Interviewer: The target is a VapC family toxin of a type II toxin-antitoxin system from Pseudomonadota.

Its sequence is: MLHVLDASALLALMQSEPGADVVDALLEDHECVASSINIAEVGSKLVDKGLAPDELRRVLKQIDVQAIDFDAEQATACAALRAVTREWGLSLGDRACLALARGMQGVAVTADRAWADLDEAVTGARVLLIR

The starting minibinder is: REELRRERDEVRRAWRAARSFFLAYVALKAAGGSLEDSELHKGFTEAEVYAVLERAEELRERVDELRRRIAQ

Computed backbone of the complex, before any changes:
Amino acid sequence: MLHVLDASALLALMQSEPGADVVDALLEDHECVASSINIAEVGSKLVDKGLAPDELRRVLKQIDVQAIDFDAEQATACAALRAVTREWGLSLGDRACLALARGMQGVAVTADRAWADLDEAVTGARVLLIR
Amino acid sequence: REELRRERDEVRRAWRAARSFFLAYVALKAAGGSLEDSELHKGFTEAEVYAVLERAEELRERVDELRRRIAQ
């Protein structure tokens, strides 16, 4: 089963937060991808924590997932998800993760417990919480 | 074969540890701390911390090599 990791799941792994062992097991046992939007989000948060911009490429390479380019089809799917996720306040990055998972018939993986209330029948994407 | 999977898992653990060690240093700097203030990093120079990042890069390449061999 394909797993699509959002920024919070990736950060949990990289910073040894609760749920890191779940993400590590998924990376070993399953095919895992992440939207380039979520990779950019991870990089931005690392910069906020003091990572020098000239170190970004080296550090982002330590993310052990295939980055999927964000294309026009994904942009349309991401925008459409706004209509059905409005009440949850999901960011663009959150919707990019869900749109990719829907399009690849995979599981969206997150540390954000607000996603537990998302209905697969409405979003088209199954969700796995790492904590 | 099972020996390759064991080696991969061992190398992955070392890679994860090295990565986490470096990222903790990034967070330490962001908080205004020094290496002397860190229980995790005490005894290390900044050059040694960046050597750990280089090691993490090497370990990741080793994991990738082992994954390819296992997939054969």
């Amino acid at each position: 089963m394909l797993h699509v990791l959002d920024a919070s799941a990736l950060l949990a792994l990289m910073q040894s937060e609760p749920g890191a062992d779940v993400v590590d097991a998924l990376l070993e046992d399953h095919e895992c991808v992440a939207s380039s939007i979520n990779i950019a989000e991870v990089g931005s948060k690392l910069v906020d924590k003091g990572l020098a911009p000239d170190e970004l490429r080296r550090v982002l390479k330590q993310i052990d997932v295939q980055a999927i380019d964000f294309d026009a089809e994904q942009a349309t799917a991401c925008a459409a998800l706004r209509a059905v996720t409005r009440e949850w306040g999901l960011s663009l990055g959150d919707r990019a993760c869900l749109a990719l998972a829907r399009g690849m018939q995979g599981v969206a993986v997150t540390a954000d417990r607000a996603w537990a209330d998302l209905d697969e029948a409405v979003t088209g994407a199954r969700v796995l919480l790492i904590r | 074969r099972e020996e390759l999977r064991r080696e991969r898992d061992e190398v992955r653990r070392a890679w994860r540890a090295a990565r986490s060690f470096f990222l903790a240093y990034v967070a330490l700097k962001a908080a205004g701390g020094s290496l002397e203030d860190s229980e995790l990093h005490k005894g290390f120079t900044e050059a040694e911390v960046y050597a750990v990042l280089e090691r993490a890069e090497e370990l990741r390449e080793r994991v990738d090599e082992l994954r390819r061999r296992i997939a054969q």

Designer: All structures and binding effects here come from computation, not measurement.

Interviewer: What happens with W15K?

Designer: The binder's Trp15, on helix 1, lies against target Gln62 and Asp64 and hydrogen-bonds to Gln62. Lysine is predicted to weaken binding greatly, and the variant cannot be placed reliably. A flexible, charged chain probably cannot replace the broad ring.

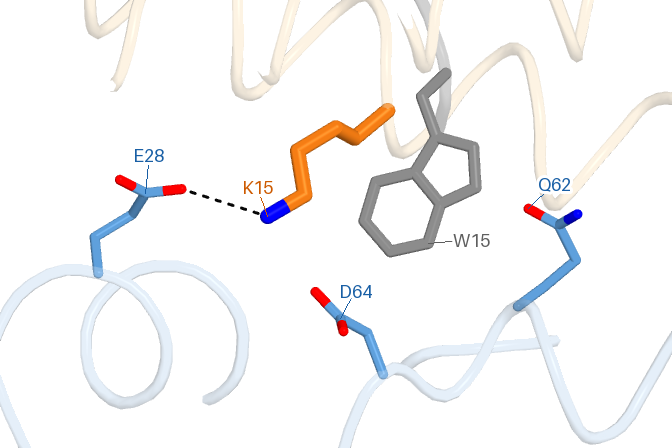
W15K is shown with the old side chain gray, the new one orange, and target Glu28, Gln62 and Asp64 blue. In every panel, a dashed line is a polar contact in that particular model; the text goes by what most predictions agree on, which may be fewer bonds.

Interviewer: And L53F/R67Y, on helix 2?

Designer: Leu53 rests on target Arg58, while Arg67 forms a salt bridge with target Asp64. The pair is predicted to strengthen binding and becomes the working design. Phe53 reaches target Val59 as well as Arg58. Tyr67 has no stable partner, but binder Arg16 and Arg19 now pair with target Asp64. The larger ring at 53 may help, though this variant cannot separate the substitutions.

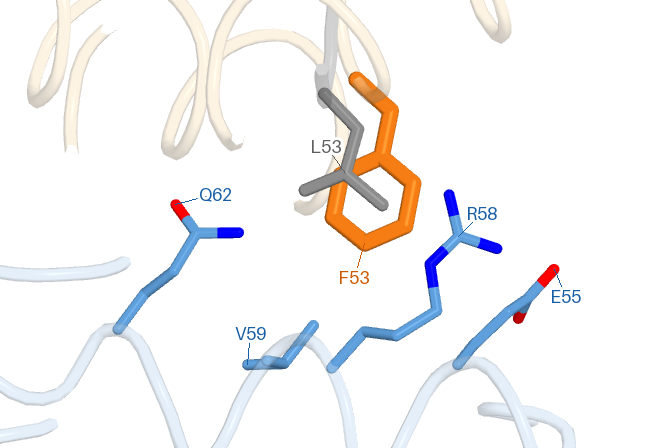
L53F is shown with target Glu55, Arg58, Val59 and Gln62.

Interviewer: What about L23M/V26D?

Designer: On helix 1, Leu23 touches target Met14 and Val59, and Val26 touches target Leu51. The calculation strongly disfavors the variant and finds no dependable binding arrangement. Placing aspartate against a nonpolar surface is plausibly costly, but methionine may contribute.

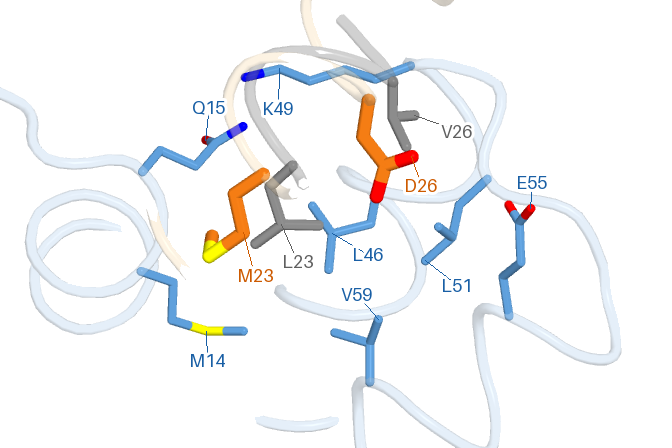
L23M/V26D is overlaid on the earlier design's pose, near target Met14, Leu51 and Val59.

Interviewer: How does E57D fare?

Designer: Glu57, on helix 2, lies against target Arg58 and forms a salt bridge with it. Aspartate makes a much poorer predicted binder. It keeps the bridge and adds a hydrogen bond to target Gln62, but loses the packing. Shorter reach may matter, although these contacts hardly explain so large a drop.

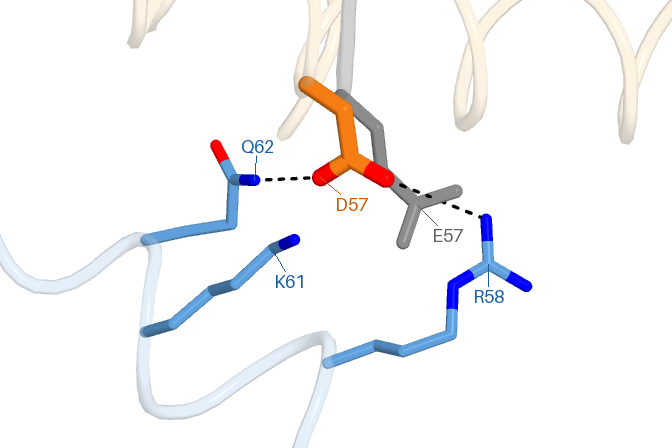
E57D appears beside target Arg58, Lys61 and Gln62.

Interviewer: What does L23E do?

Designer: It replaces the leucine touching target Met14 and Val59, and is predicted to diminish binding sharply. No convincing complex emerges. Burying a carboxylate in this hydrophobic patch would probably strip away its water without supplying a partner charge.

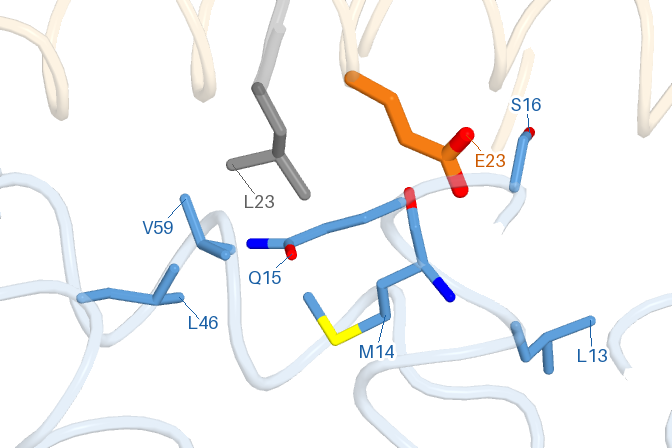
L23E is shown near target Met14, Leu46 and Val59.

Interviewer: And R16F?

Designer: Arg16, on helix 1, makes salt bridges with target Asp24 and Asp64. This variant underperforms in silico. Phenylalanine settles against target Leu13 and Asp24, which apparently does not repay the lost charge pairing.

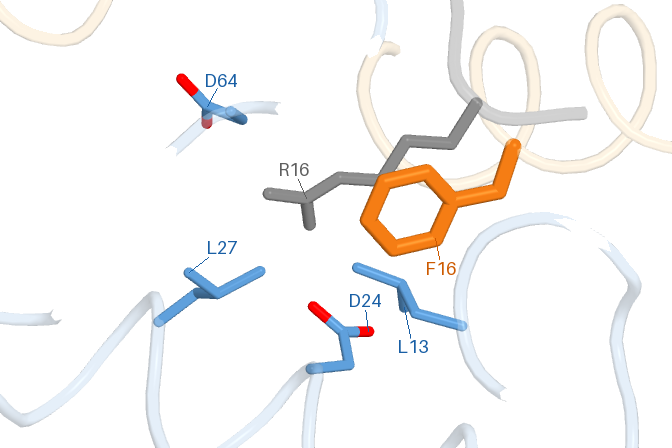
R16F appears with target Leu13, Asp24, Leu27 and Asp64.

Interviewer: What comes of E57L?

Designer: Replacing the glutamate paired with target Arg58 gives a poorer predicted binder. Leucine contacts target Gln62 instead. Losing the salt bridge may hurt, but that cannot be the whole story, since aspartate keeps it and fares worse.

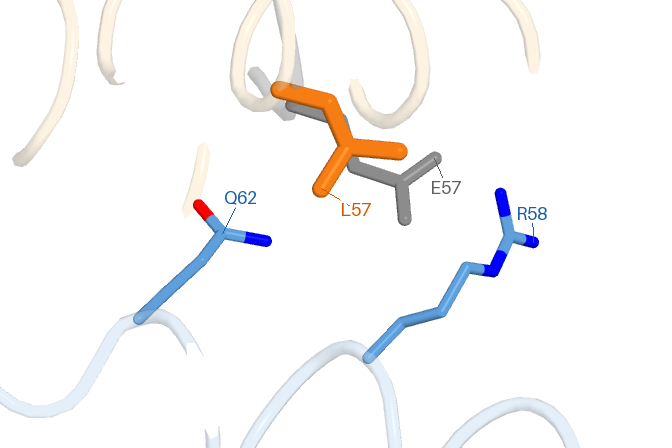
E57L is shown beside target Arg58 and Gln62.

Interviewer: How about F53Y?

Designer: Phe53 sits against target Arg58 and Val59. Tyrosine is predicted to weaken binding severely, leaving the binder's placement uncertain. Its only addition is a hydroxyl, which may lack room or a hydrogen-bonding partner.

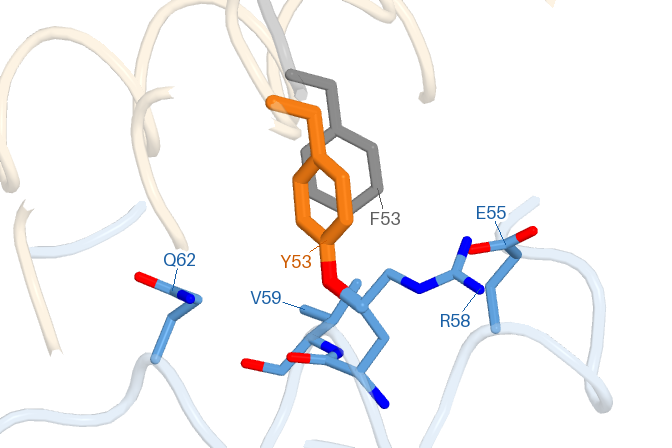
F53Y appears with target Glu55, Arg58, Val59 and Gln62.

Interviewer: What about A30G?

Designer: Ala30, late in helix 1, touches target Lys49. Glycine is favored by the calculation and joins the working design. It only grazes target Lys49 and Gly50, so new contacts there do not explain the gain. Perhaps removing the methyl lets the helix settle more comfortably.

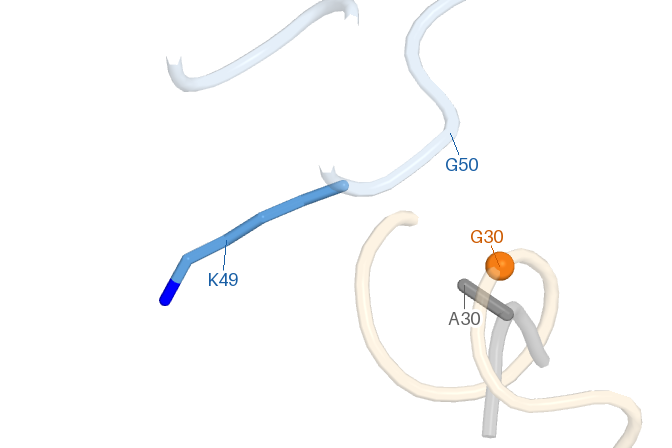
A30G is shown beside target Lys49 and Gly50.

Interviewer: What does E57D do with Gly30 in place?

Designer: Glu57 still pairs with target Arg58, and shortening it is again strongly disfavored by the calculation. Asp57 keeps the bridge and hydrogen-bonds to target Gln62, while binder Arg19 and Phe53 lose their packing against that glutamine. The shorter chain may unsettle its neighbors' fit.

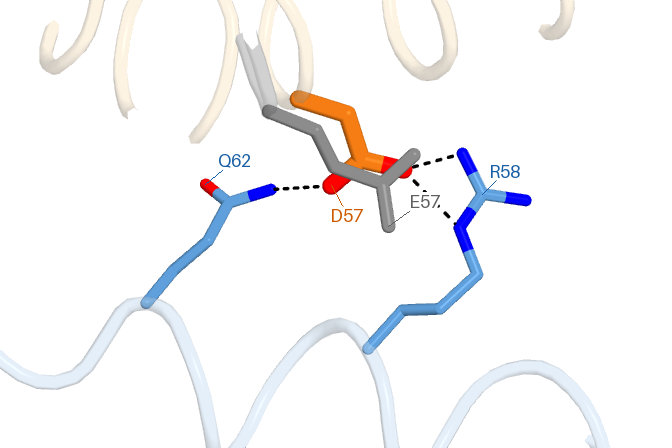
E57D appears with target Arg58 and Gln62.

Interviewer: And R12K/W15N?

Designer: Arg12 pairs with target Glu28, and Trp15 covers target Gln62 and Asp64. Together the substitutions are predicted to diminish binding. Lys12 makes only glancing contacts, while Asn15 preserves the hydrogen bond to Gln62 without the ring's packing. Either loss could be responsible.

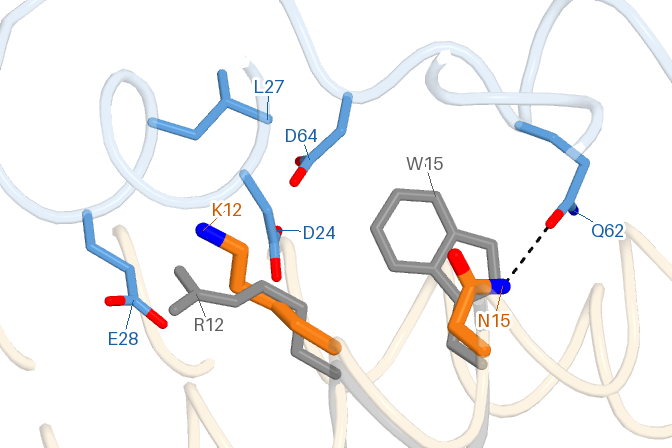
R12K/W15N is shown with target Asp24, Glu28, Gln62 and Asp64.

Interviewer: What happens with R12Q/E57W?

Designer: Arg12 and Glu57 form salt bridges with target Glu28 and Arg58, respectively. The variant underperforms badly in silico. Gln12 finds no lasting contact, and Trp57 spreads over target Arg58, Lys61 and Gln62. The lost bridges or the added bulk may be at fault, but neither substitution is isolated.

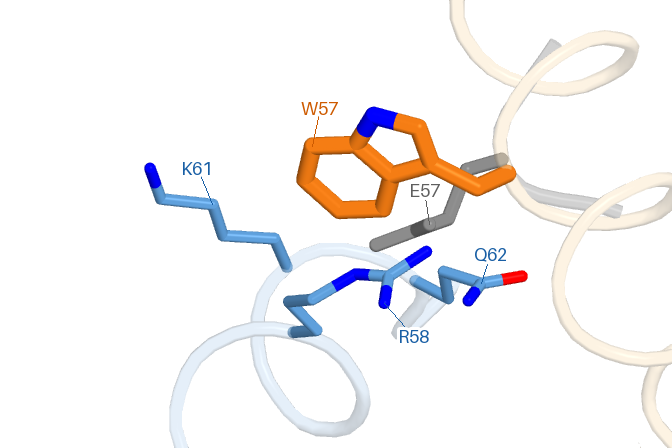
E57W appears beside target Arg58, Lys61 and Gln62.

Interviewer: How does F53L fare?

Designer: Phe53 now touches target Arg58, Val59 and Gln62. Returning to leucine is predicted to weaken binding, and only the Arg58 contact survives. This isolates a benefit of phenylalanine, probably because it covers more surface than leucine without carrying tyrosine's hydroxyl.

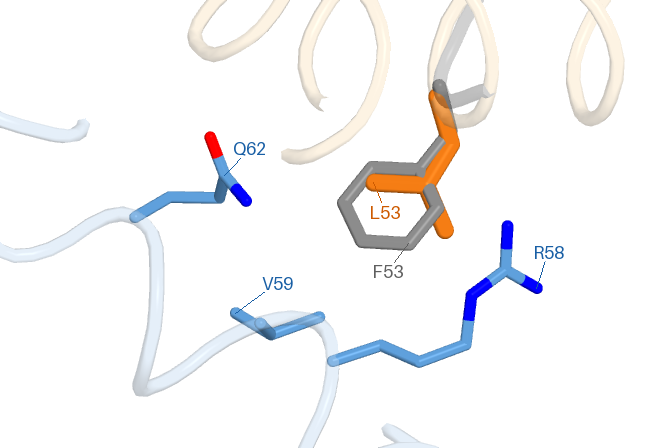
F53L is shown with target Arg58, Val59 and Gln62.

Interviewer: What about R19S/L23V?

Designer: Arg19, on helix 1, lies against target Met14 and Gln62, hydrogen-bonds to the latter's backbone and pairs with target Asp64. Leu23 touches target Met14 and Leu46. The result is a far poorer predicted binder. Ser19 scarcely reaches Gln62, and Val23 contacts target Met14 and Gln15. Shrinking both side chains probably leaves the interface underfilled.

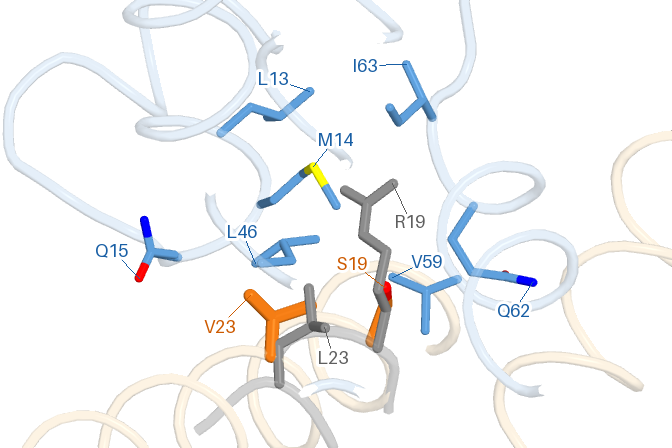
R19S/L23V appears with target Met14, Gln15, Leu46 and Gln62.

Interviewer: And R19M?

Designer: This replaces the same arginine, with its contacts to target Met14, Gln62 and Asp64. It is predicted to boost binding greatly and becomes the working design. Met19 nestles against target Val59 and Gln62, while binder Arg12 switches its salt bridge from target Glu28 to Asp64 and touches target Leu27. A long, uncharged chain seems to suit this partly hydrophobic spot, with another arginine taking over the charge pairing.

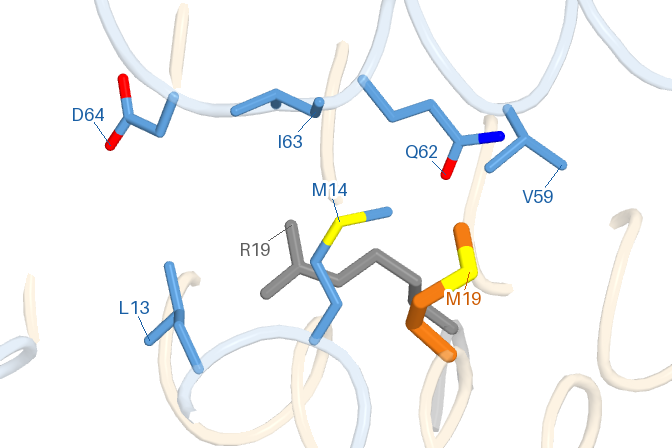
R19M is shown with target Met14, Val59, Gln62 and Asp64.

Interviewer: What does R16Y do?

Designer: Arg16 now has many target partners: salt bridges with Asp21 and Asp24, hydrogen bonds to Ser16 and the Ala20 backbone, and packing that includes Leu13. Tyrosine is heavily disfavored by the calculation. It merely rests on Leu13 and Asp24, presumably because a neutral ring cannot reproduce that polar network.

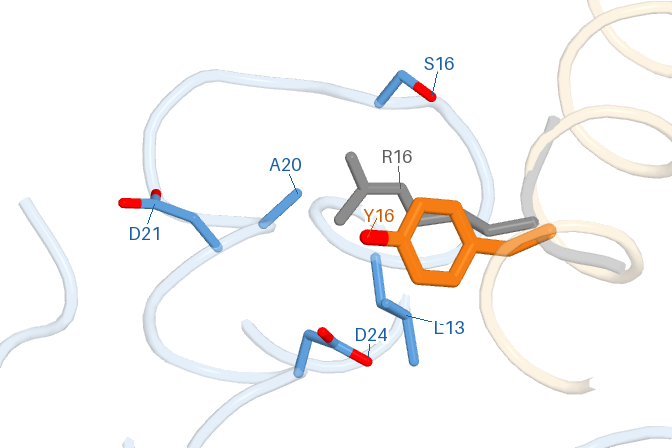
R16Y appears with target Leu13, Ser16, Ala20, Asp21 and Asp24.

Interviewer: How about R60N?

Designer: Arg60, on helix 2, hydrogen-bonds to the backbone of target Gln62 and pairs with target Asp64, lying against both. Predicted binding is about unchanged, so the working design keeps arginine. Asn60 retains the Gln62 contacts and hydrogen-bonds to that aspartate, suggesting that the charge is dispensable.

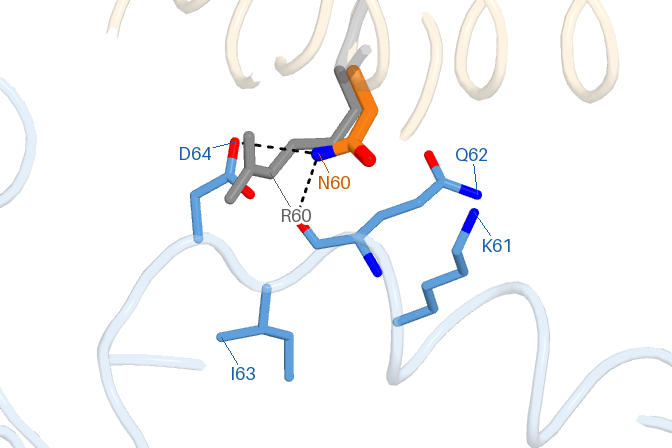
R60N is shown with target Lys61, Gln62, Ile63 and Asp64.

Interviewer: What comes of R16G?

Designer: It removes the side chain linking target Ser16, Ala20, Asp21 and Asp24, and underperforms in silico. Gly16 only brushes target Met14 and Ser16. Lost charge pairing fits all three replacements at this position, though the contacts do not explain why glycine costs less than tyrosine.

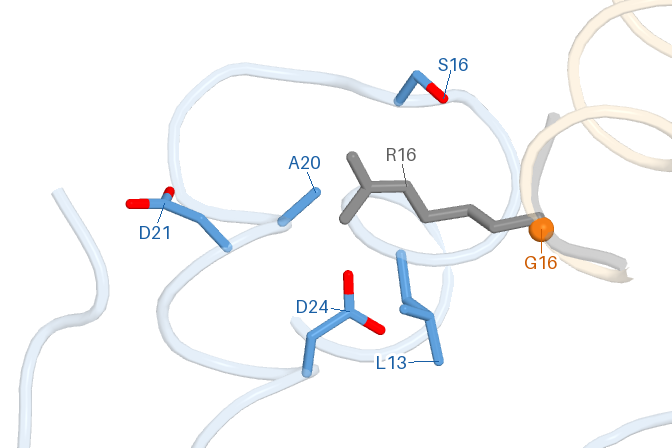
R16G appears with target Leu13, Ser16, Ala20, Asp21 and Asp24.

Interviewer: And Y67V?

Designer: Tyr67 now touches target Asp64 and hydrogen-bonds to it. Valine leaves predicted binding essentially the same, so tyrosine stays. Val67 has no consistent target contact, which suggests that this position contributes little.

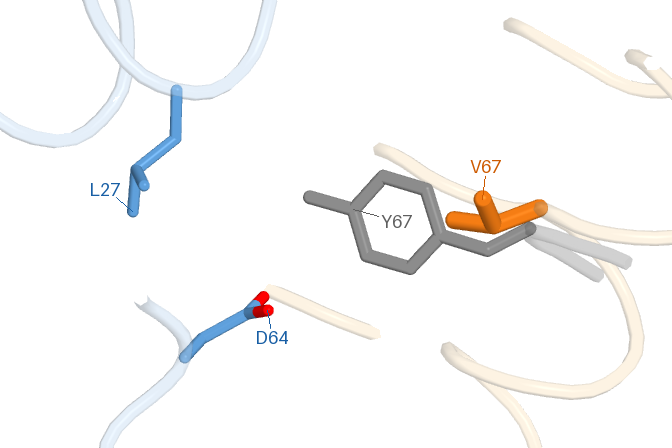
Y67V is shown near target Leu27 and Asp64.

Interviewer: Which design comes out best overall?

Designer: The one carrying R19M/A30G/L53F/R67Y. It is a far better predicted binder than the starting design, with a confidently modelled interface.

Its sequence is: REELRRERDEVRRAWRAAMSFFLAYVALKGAGGSLEDSELHKGFTEAEVYAVFERAEELRERVDELYRRIAQ

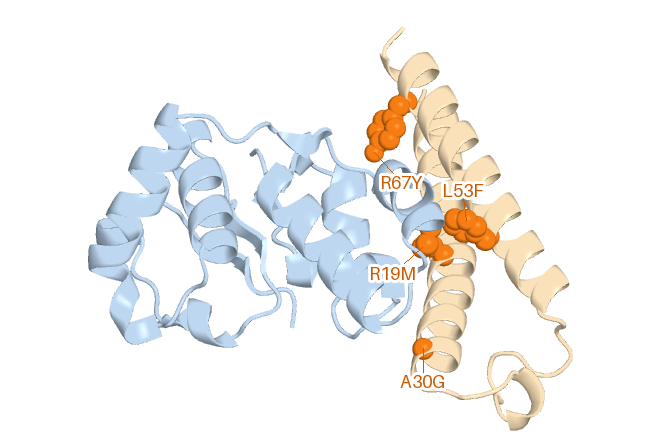
The whole final complex shows the target in pale blue, the binder in pale orange, and side chains that differ from the start as orange spheres.

Interviewer: What does this target want from a binder?

Designer: The predictions favor a nonpolar center, with binder Met19, Leu23, Val26 and Phe53 covering target Met14, Leu46, Leu51 and Val59. Methionine is preferred to arginine at 19, and phenylalanine to leucine or tyrosine at 53. They also favor the binder's large Trp15 against target Gln62, and glycine at 30.

Around that center, they favor long, charged side chains: binder Arg16 facing target Asp21 and Asp24, and binder Glu57 facing target Arg58. Binder Arg12 may help too, but it never changes alone. Positions 60 and 67 are more tolerant, accepting asparagine and valine, respectively.

They disfavor acids in the hydrophobic patch, lysine at 15, aromatic rings or glycine at 16, and leucine at 57. Even conservative substitutions need care, since one extra hydroxyl at 53 or one fewer methylene at 57 sharply weakens predicted binding.